# Substitutions in an antibody Fv against a bacterial cold-shock protein

The target is a bacterial cold-shock protein: MAKGTIKKLVGDRGFGFIQQEDGTDLFFHRSQVMGTDFDSLNEGQAVSYEKARDPRRNKENAEKVTPA

The starting Fv, numbered sequentially along each chain, is: VH: QITLKESGPTLVKPTQTLTLTCTFSGFSEDTDEIAFSWIRQPPGKALEWLASIWGDDEKLYNPSLKSRLTVTKDTSKNQVVLTMTNMDPVDTATYYCARETPYSDPYWGQGTLVTVSS VL: DIQMTQSPSSLSTSVGDRVTITCRASQDILSILAWYQQKPGKAPKLLIYDASYLRSGVASRFSGSGSGTDFTFTISSLQPEDVATYFCQQNYAAPLTFGQGTKLEIK

All structures and effects on binding described here come from computation, and none has been measured.

## CDR-H3 and the light-chain loops

The first trial, heavy-chain Y103V in CDR-H3, leaves computed binding about level with the starting design, which remains the baseline. The tyrosine lies against target F27 and H29. Valine keeps H29 and meets target R13, G14 and F15, while heavy-chain E33 takes up the contact with F27. Like charges also draw together, heavy-chain E33 near target D54 and heavy-chain R99 near target R13, so gains and losses may roughly cancel.

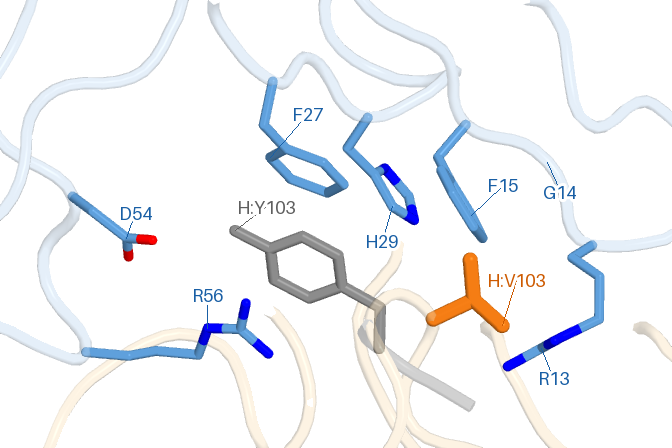
Heavy-chain Y103V near target R13, F15, F27 and H29, with the old side chain in gray, the new one in orange and target residues in blue. Here and below, any dashes link polar atoms that lie close in one sampled model; the description keeps to bonds found in a majority of the models.

Light-chain R55E, in CDR-L2, is predicted to stabilize the complex and enters the baseline. Neither side chain holds a steady contact with the target in this comparison, and the one contact gained is between heavy-chain E33 and target F27. A plausible explanation is longer-range electrostatics, since exchanging a positive charge for a negative one should suit a target surface rich in arginine.

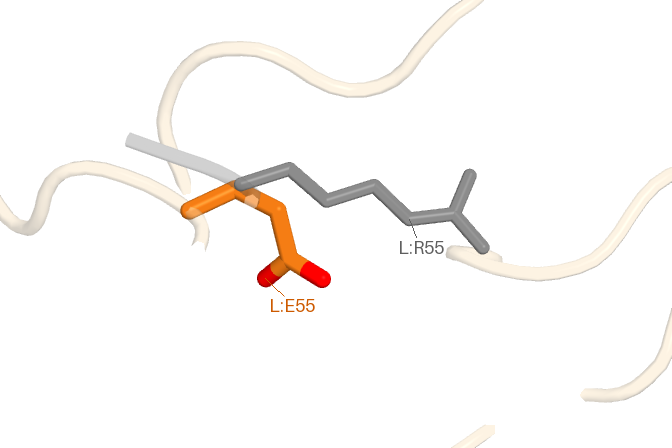
Light-chain R55E, with no target residue near enough to be drawn.

With light-chain N91G in CDR-L3, the design ranks about the same, and the baseline keeps its asparagine. Both residues only graze target R56, which suggests that the side chain contributes little. A salt bridge appears between heavy-chain E33 and target R56 without bringing a clear advantage.

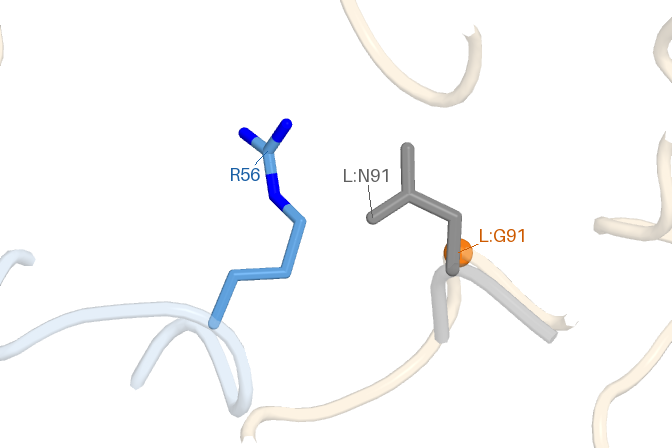
Light-chain N91G beside target R56.

## Contacts around the target loop from P55 to K59

The next trial combines heavy-chain D32W in CDR-H1 with light-chain A93L in CDR-L3, and computed binding goes down sharply. In the baseline, heavy-chain D32 forms a salt bridge with target K59 and a backbone hydrogen bond to target R57, while light-chain A93 rests against target P55. The variant cannot be placed reliably on the target, so its contacts are unknown. Lost charge pairing and added bulk at either site are possible causes.

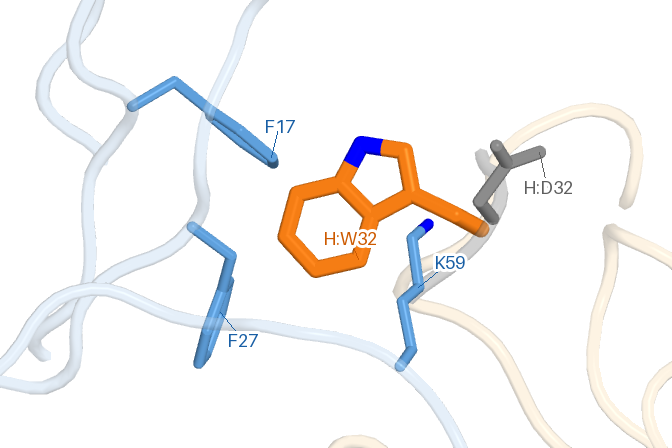
Heavy-chain D32W, superimposed on the baseline pose, with target F17, F27 and K59.

Heavy-chain L60W in CDR-H2 and heavy-chain P102Q in CDR-H3 together give a poorer predicted binder. The leucine lies along target R57, and the proline sits on the rings of target F15 and F27. Glutamine may be too polar for that aromatic patch, or tryptophan too large beside the arginine. With two substitutions and no trustworthy model of the complex, these explanations cannot be separated.

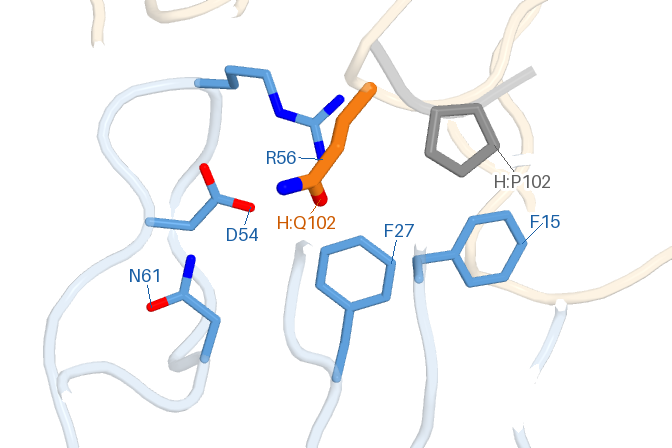
Heavy-chain P102Q, overlaid on the baseline pose, near target F15, F27, D54 and R56.

On its own, light-chain Y92M in CDR-L3 is predicted to destabilize the complex. The tyrosine contacts target P55, and aromatic rings are generally good partners for the ring of proline. Where methionine would sit is uncertain, but a flexible chain probably replaces that flat surface poorly, even though it is hydrophobic.

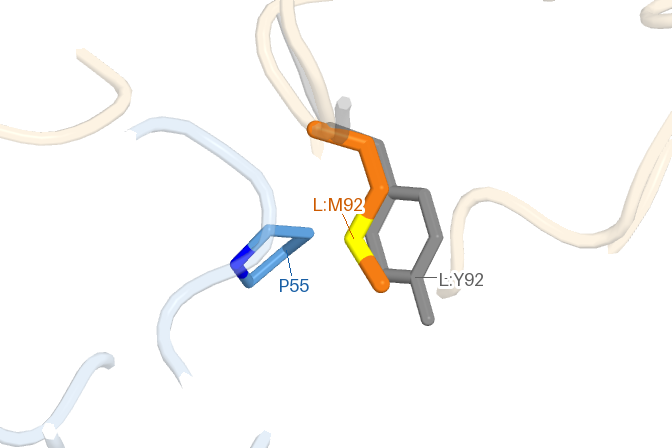
Light-chain Y92M beside target P55.

The pairing of heavy-chain E58Y in CDR-H2 with heavy-chain T101S in CDR-H3 ranks worse than the baseline. The glutamate lies against target R57 and N58, forming a salt bridge with the former and hydrogen bonds to the side chain and backbone of the latter. The threonine only brushes target R13. Loss of the carboxylate is therefore a plausible cause, although it is not isolated and the variant's binding geometry is unresolved.

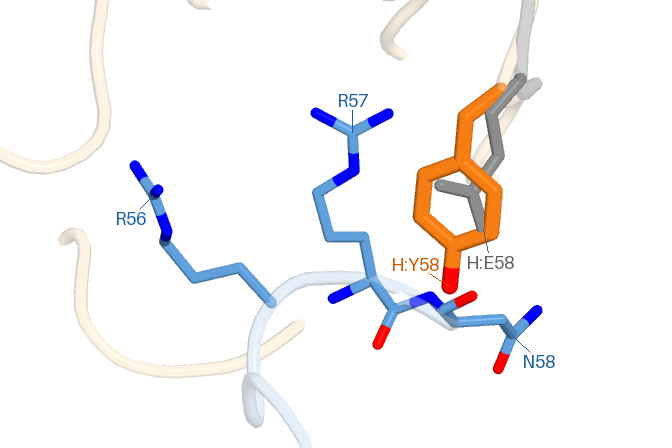
Heavy-chain E58Y, superimposed on the baseline pose, with target R56, R57 and N58.

When heavy-chain E58Y is paired instead with the framework substitution light-chain Y49K, the design is expected to be a much weaker binder. Besides removing the same carboxylate, this trial replaces a tyrosine that hydrogen-bonds to the backbone of target D12, and it adds a positive charge near a basic surface. No dependable pose emerges. The larger decline suggests that the lysine is less well tolerated than heavy-chain T101S in this background, but the cost of E58Y alone remains unknown.

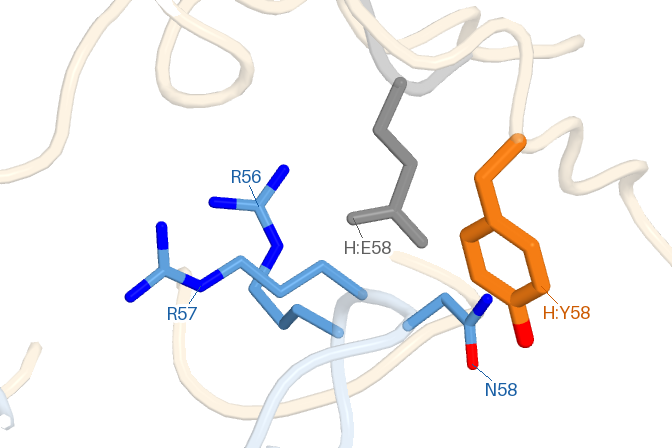
Heavy-chain E58Y beside target R56, R57 and N58.

Heavy-chain E33Y in CDR-H1, together with light-chain N91G, yields a better predicted binder, and both substitutions pass into the baseline. The glutamate touches target F17 and F27 and forms salt bridges with target R57 and K59. Tyrosine gives up the bridges and keeps both phenylalanines, presumably offering them a better matched surface than a carboxylate does. The glycine still only grazes target R56, which gains a contact with light-chain L96. Because N91G alone makes little difference on the same baseline, the tyrosine is the likely source of the gain, though the two may cooperate.

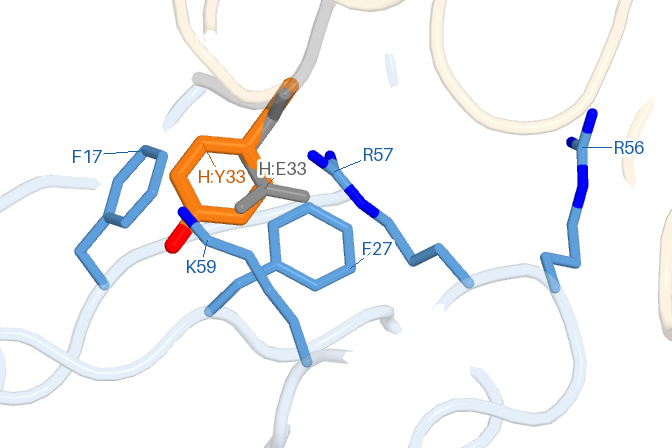
Heavy-chain E33Y among target F17, F27, R56, R57 and K59.

Against this baseline, heavy-chain L60D with light-chain A93N ranks far worse. Both substitutions replace nonpolar side chains with polar ones, where the leucine meets target R57 and the alanine meets target P55. The variant has no reliably modelled position, so the loss of nonpolar contact is only a possible reason. An added acid near an arginine evidently does not guarantee a predicted gain.

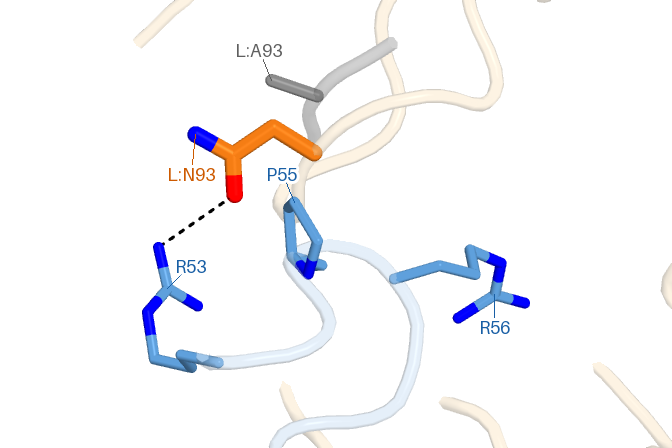
Light-chain A93N near target R53, P55 and R56.

The single substitution heavy-chain D56N, in CDR-H2, is predicted to destabilize the complex severely. The aspartate forms salt bridges with both target R57 and K59. Asparagine has almost the same size and shape but no charge. Although the new contacts cannot be assigned with confidence, so conservative an exchange points to the negative charge as the property that matters here.

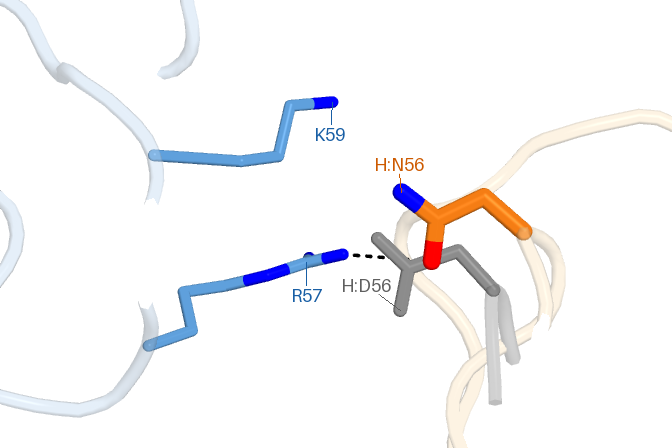
Heavy-chain D56N beside target R57 and K59.

With heavy-chain Y33V and light-chain A93M, computed binding goes down. The direct partners are unchanged, as valine still meets target F17 and F27 and methionine still meets target P55. Elsewhere, heavy-chain P106 gains a contact with target R13, while the hydrogen bond between the backbones of light-chain A94 and target P55 is lost. Valine may cover the phenylalanines less fully, or methionine may displace CDR-L3, and the trial does not distinguish these effects.

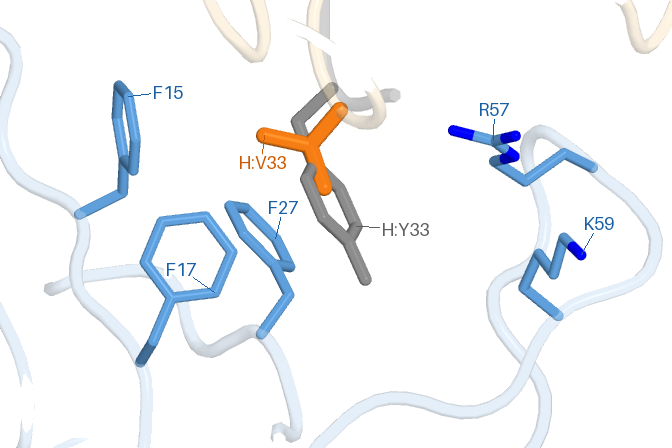
Heavy-chain Y33V among target F15, F17, F27, R57 and K59.

Heavy-chain W54Y in CDR-H2 and light-chain A94M in CDR-L3 leave predicted binding essentially unchanged, and neither is retained. The tryptophan lies against target R56 and R57, whereas tyrosine reaches only R57. Methionine preserves the alanine's contact with R56 and its hydrogen bond to target P55, which uses only backbone atoms. Light-chain L96 loses touch with R56. Both substitutions may be tolerated, or their effects may offset each other.

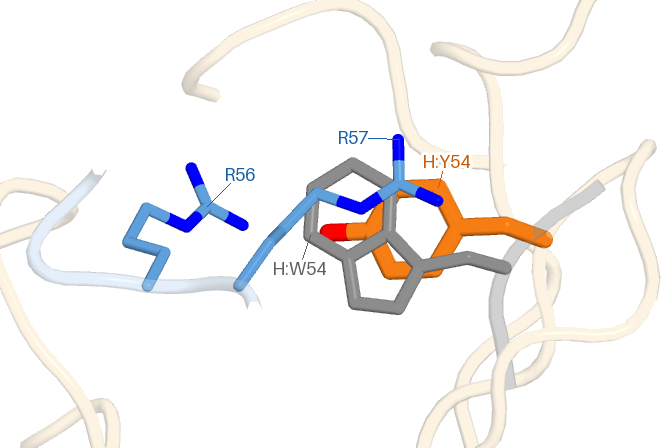
Heavy-chain W54Y beside target R56 and R57.

## The surfaces facing target R13 and the basic loop

Heavy-chain E58D in CDR-H2 and heavy-chain D105I in CDR-H3 produce a far better predicted binder, which becomes the baseline. The shorter acid keeps the salt bridge with target R57 and a hydrogen bond to target N58, but gives up the glutamate's packing and its bond to the N58 backbone. Heavy-chain D105, paired with target R13 in the starting design, has no steady partner by this stage, and isoleucine has none either.

The surrounding contacts also shift. Heavy-chain S52 gains a hydrogen bond to target R56, and heavy-chain Y103 gains one to target D54. Heavy-chain Y33 exchanges target F27 for F15, and heavy-chain L60 leaves target R57. The gain may reflect this wider resettling of the interface, and it cannot be assigned to either substitution alone.

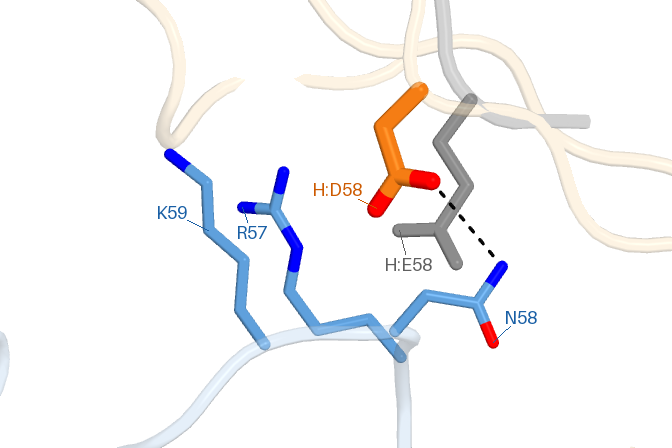
Heavy-chain E58D beside target R57, N58 and K59.

Light-chain A93V ranks level with the new baseline and is not carried forward. Valine rests against target P55 as alanine does, and heavy-chain Y33 regains its contact with target F27. The site appears to accept a slightly larger nonpolar side chain without benefiting from it.

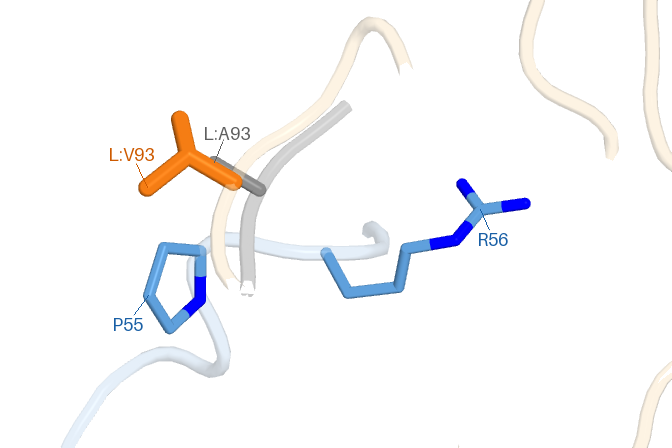
Light-chain A93V beside target P55 and R56.

A variant carrying heavy-chain D58E and light-chain Y49W is expected to be a weaker binder. Glutamate recovers its earlier contacts with target R57 and N58, and heavy-chain L60 returns to R57. Tryptophan spreads over target D12, R13 and G14 but lacks the tyrosine's hydrogen bond to the D12 backbone. Heavy-chain T101 now touches target R13 without hydrogen-bonding to it, heavy-chain D32 loses its salt bridge with target K59, and heavy-chain Y33 moves from target F15 to F27. The added packing seems not to repay the lost polar bonds, though either substitution could be responsible.

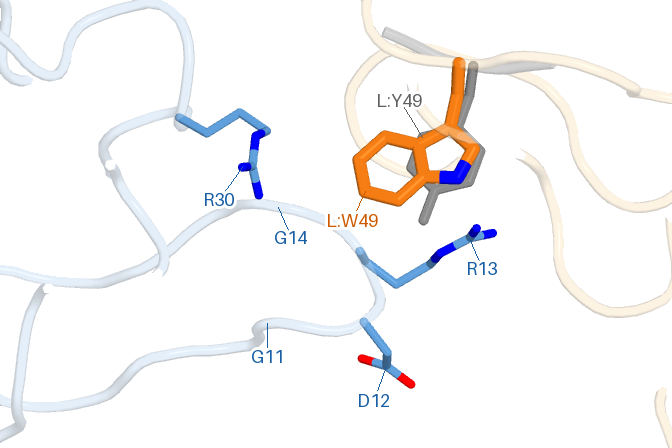
Light-chain Y49W near target D12, R13, G14 and R30.

Heavy-chain D56W sends computed binding steeply down. The aspartate's salt bridges with target R57 and K59 disappear, and tryptophan finds no lasting contact in their place. Heavy-chain D58 also loses its bridge to target R57, and light-chain A94 its contact with target R56. Since a small amide and a large aromatic group both fare badly at this position, the missing charge is the simplest common explanation.

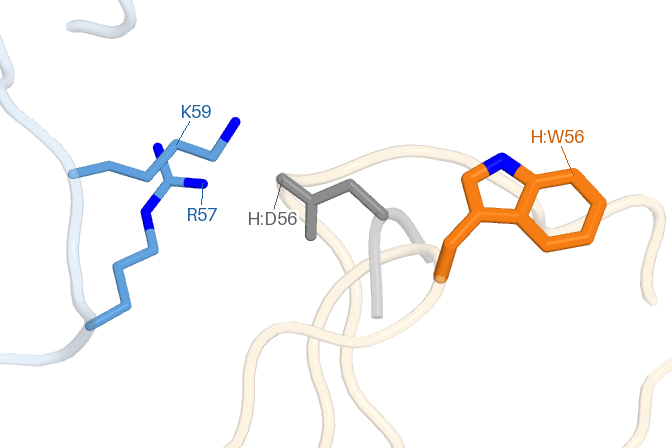
Heavy-chain D56W beside target R57 and K59.

Introducing heavy-chain W54D with light-chain L96E, in CDR-L3, is predicted to destabilize the complex. Each acid finds a salt bridge, the aspartate with target K59 and the glutamate with target R56. These replace the packing of tryptophan against target R56 and R57 and of leucine against R56. Heavy-chain D58 gains a bridge to target K59, while that of heavy-chain D32 gives way to simple contact, and heavy-chain Y33 regains target F27. Heavy-chain D56 loses its bridge to target R57, and heavy-chain S52 its hydrogen bond to target R56. The new acids may compete for partners that are already engaged while removing useful nonpolar surface.

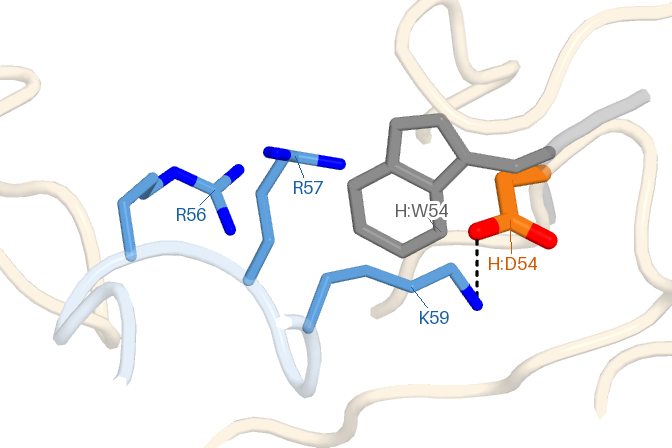
Heavy-chain W54D beside target R56, R57 and K59.

## The interface as a whole

The best design carries heavy-chain E33Y, E58D and D105I with light-chain R55E and N91G. It ranks far better than the starting design, and its interface is predicted with confidence.

Its sequence is: VH: QITLKESGPTLVKPTQTLTLTCTFSGFSEDTDYIAFSWIRQPPGKALEWLASIWGDDDKLYNPSLKSRLTVTKDTSKNQVVLTMTNMDPVDTATYYCARETPYSIPYWGQGTLVTVSS VL: DIQMTQSPSSLSTSVGDRVTITCRASQDILSILAWYQQKPGKAPKLLIYDASYLESGVASRFSGSGSGTDFTFTISSLQPEDVATYFCQQGYAAPLTFGQGTKLEIK

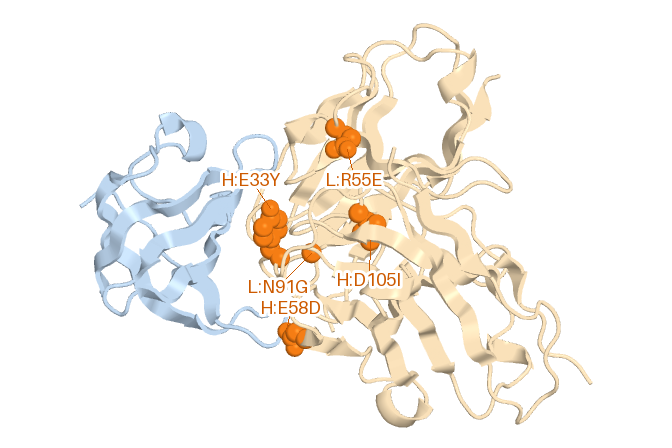
The whole final complex, with the target in pale blue, the binder in pale orange and the side chains that differ from the start as orange spheres.

At the target's basic loop, the predictions favor acids in particular places. Heavy-chain D56, which pairs with target R57 and K59, has the clearest support, and heavy-chain D32, D58 and E100 supply further salt bridges. Aromatic or nonpolar side chains at heavy-chain 54 and light-chain 96 complement them by lying along the arginines. Target P55 is best served by an aromatic ring at light-chain 92, a small nonpolar residue at light-chain 93 and an intact backbone hydrogen bond from light-chain 94.

Over target F15, F17 and F27, the favored side chains are rings, supplied by heavy-chain Y33, P102 and Y103, although valine is tolerated at the last of these in the starting design. Near target D12 and R13, the predictions favor the hydrogen-bonding light-chain Y49 and an acid at light-chain 55, which bridges to R13 in the final model. Light-chain D50 and Y53 engage target R30, but no trial tests them.

The clearest changes to avoid are neutralizing heavy-chain D56 and removing the ring of light-chain Y92. Paired substitutions also argue, less directly, against aromatic replacements for the acids at heavy-chain 32 and 58, and against trading nonpolar contacts for polar or charged groups, even where a new salt bridge can form.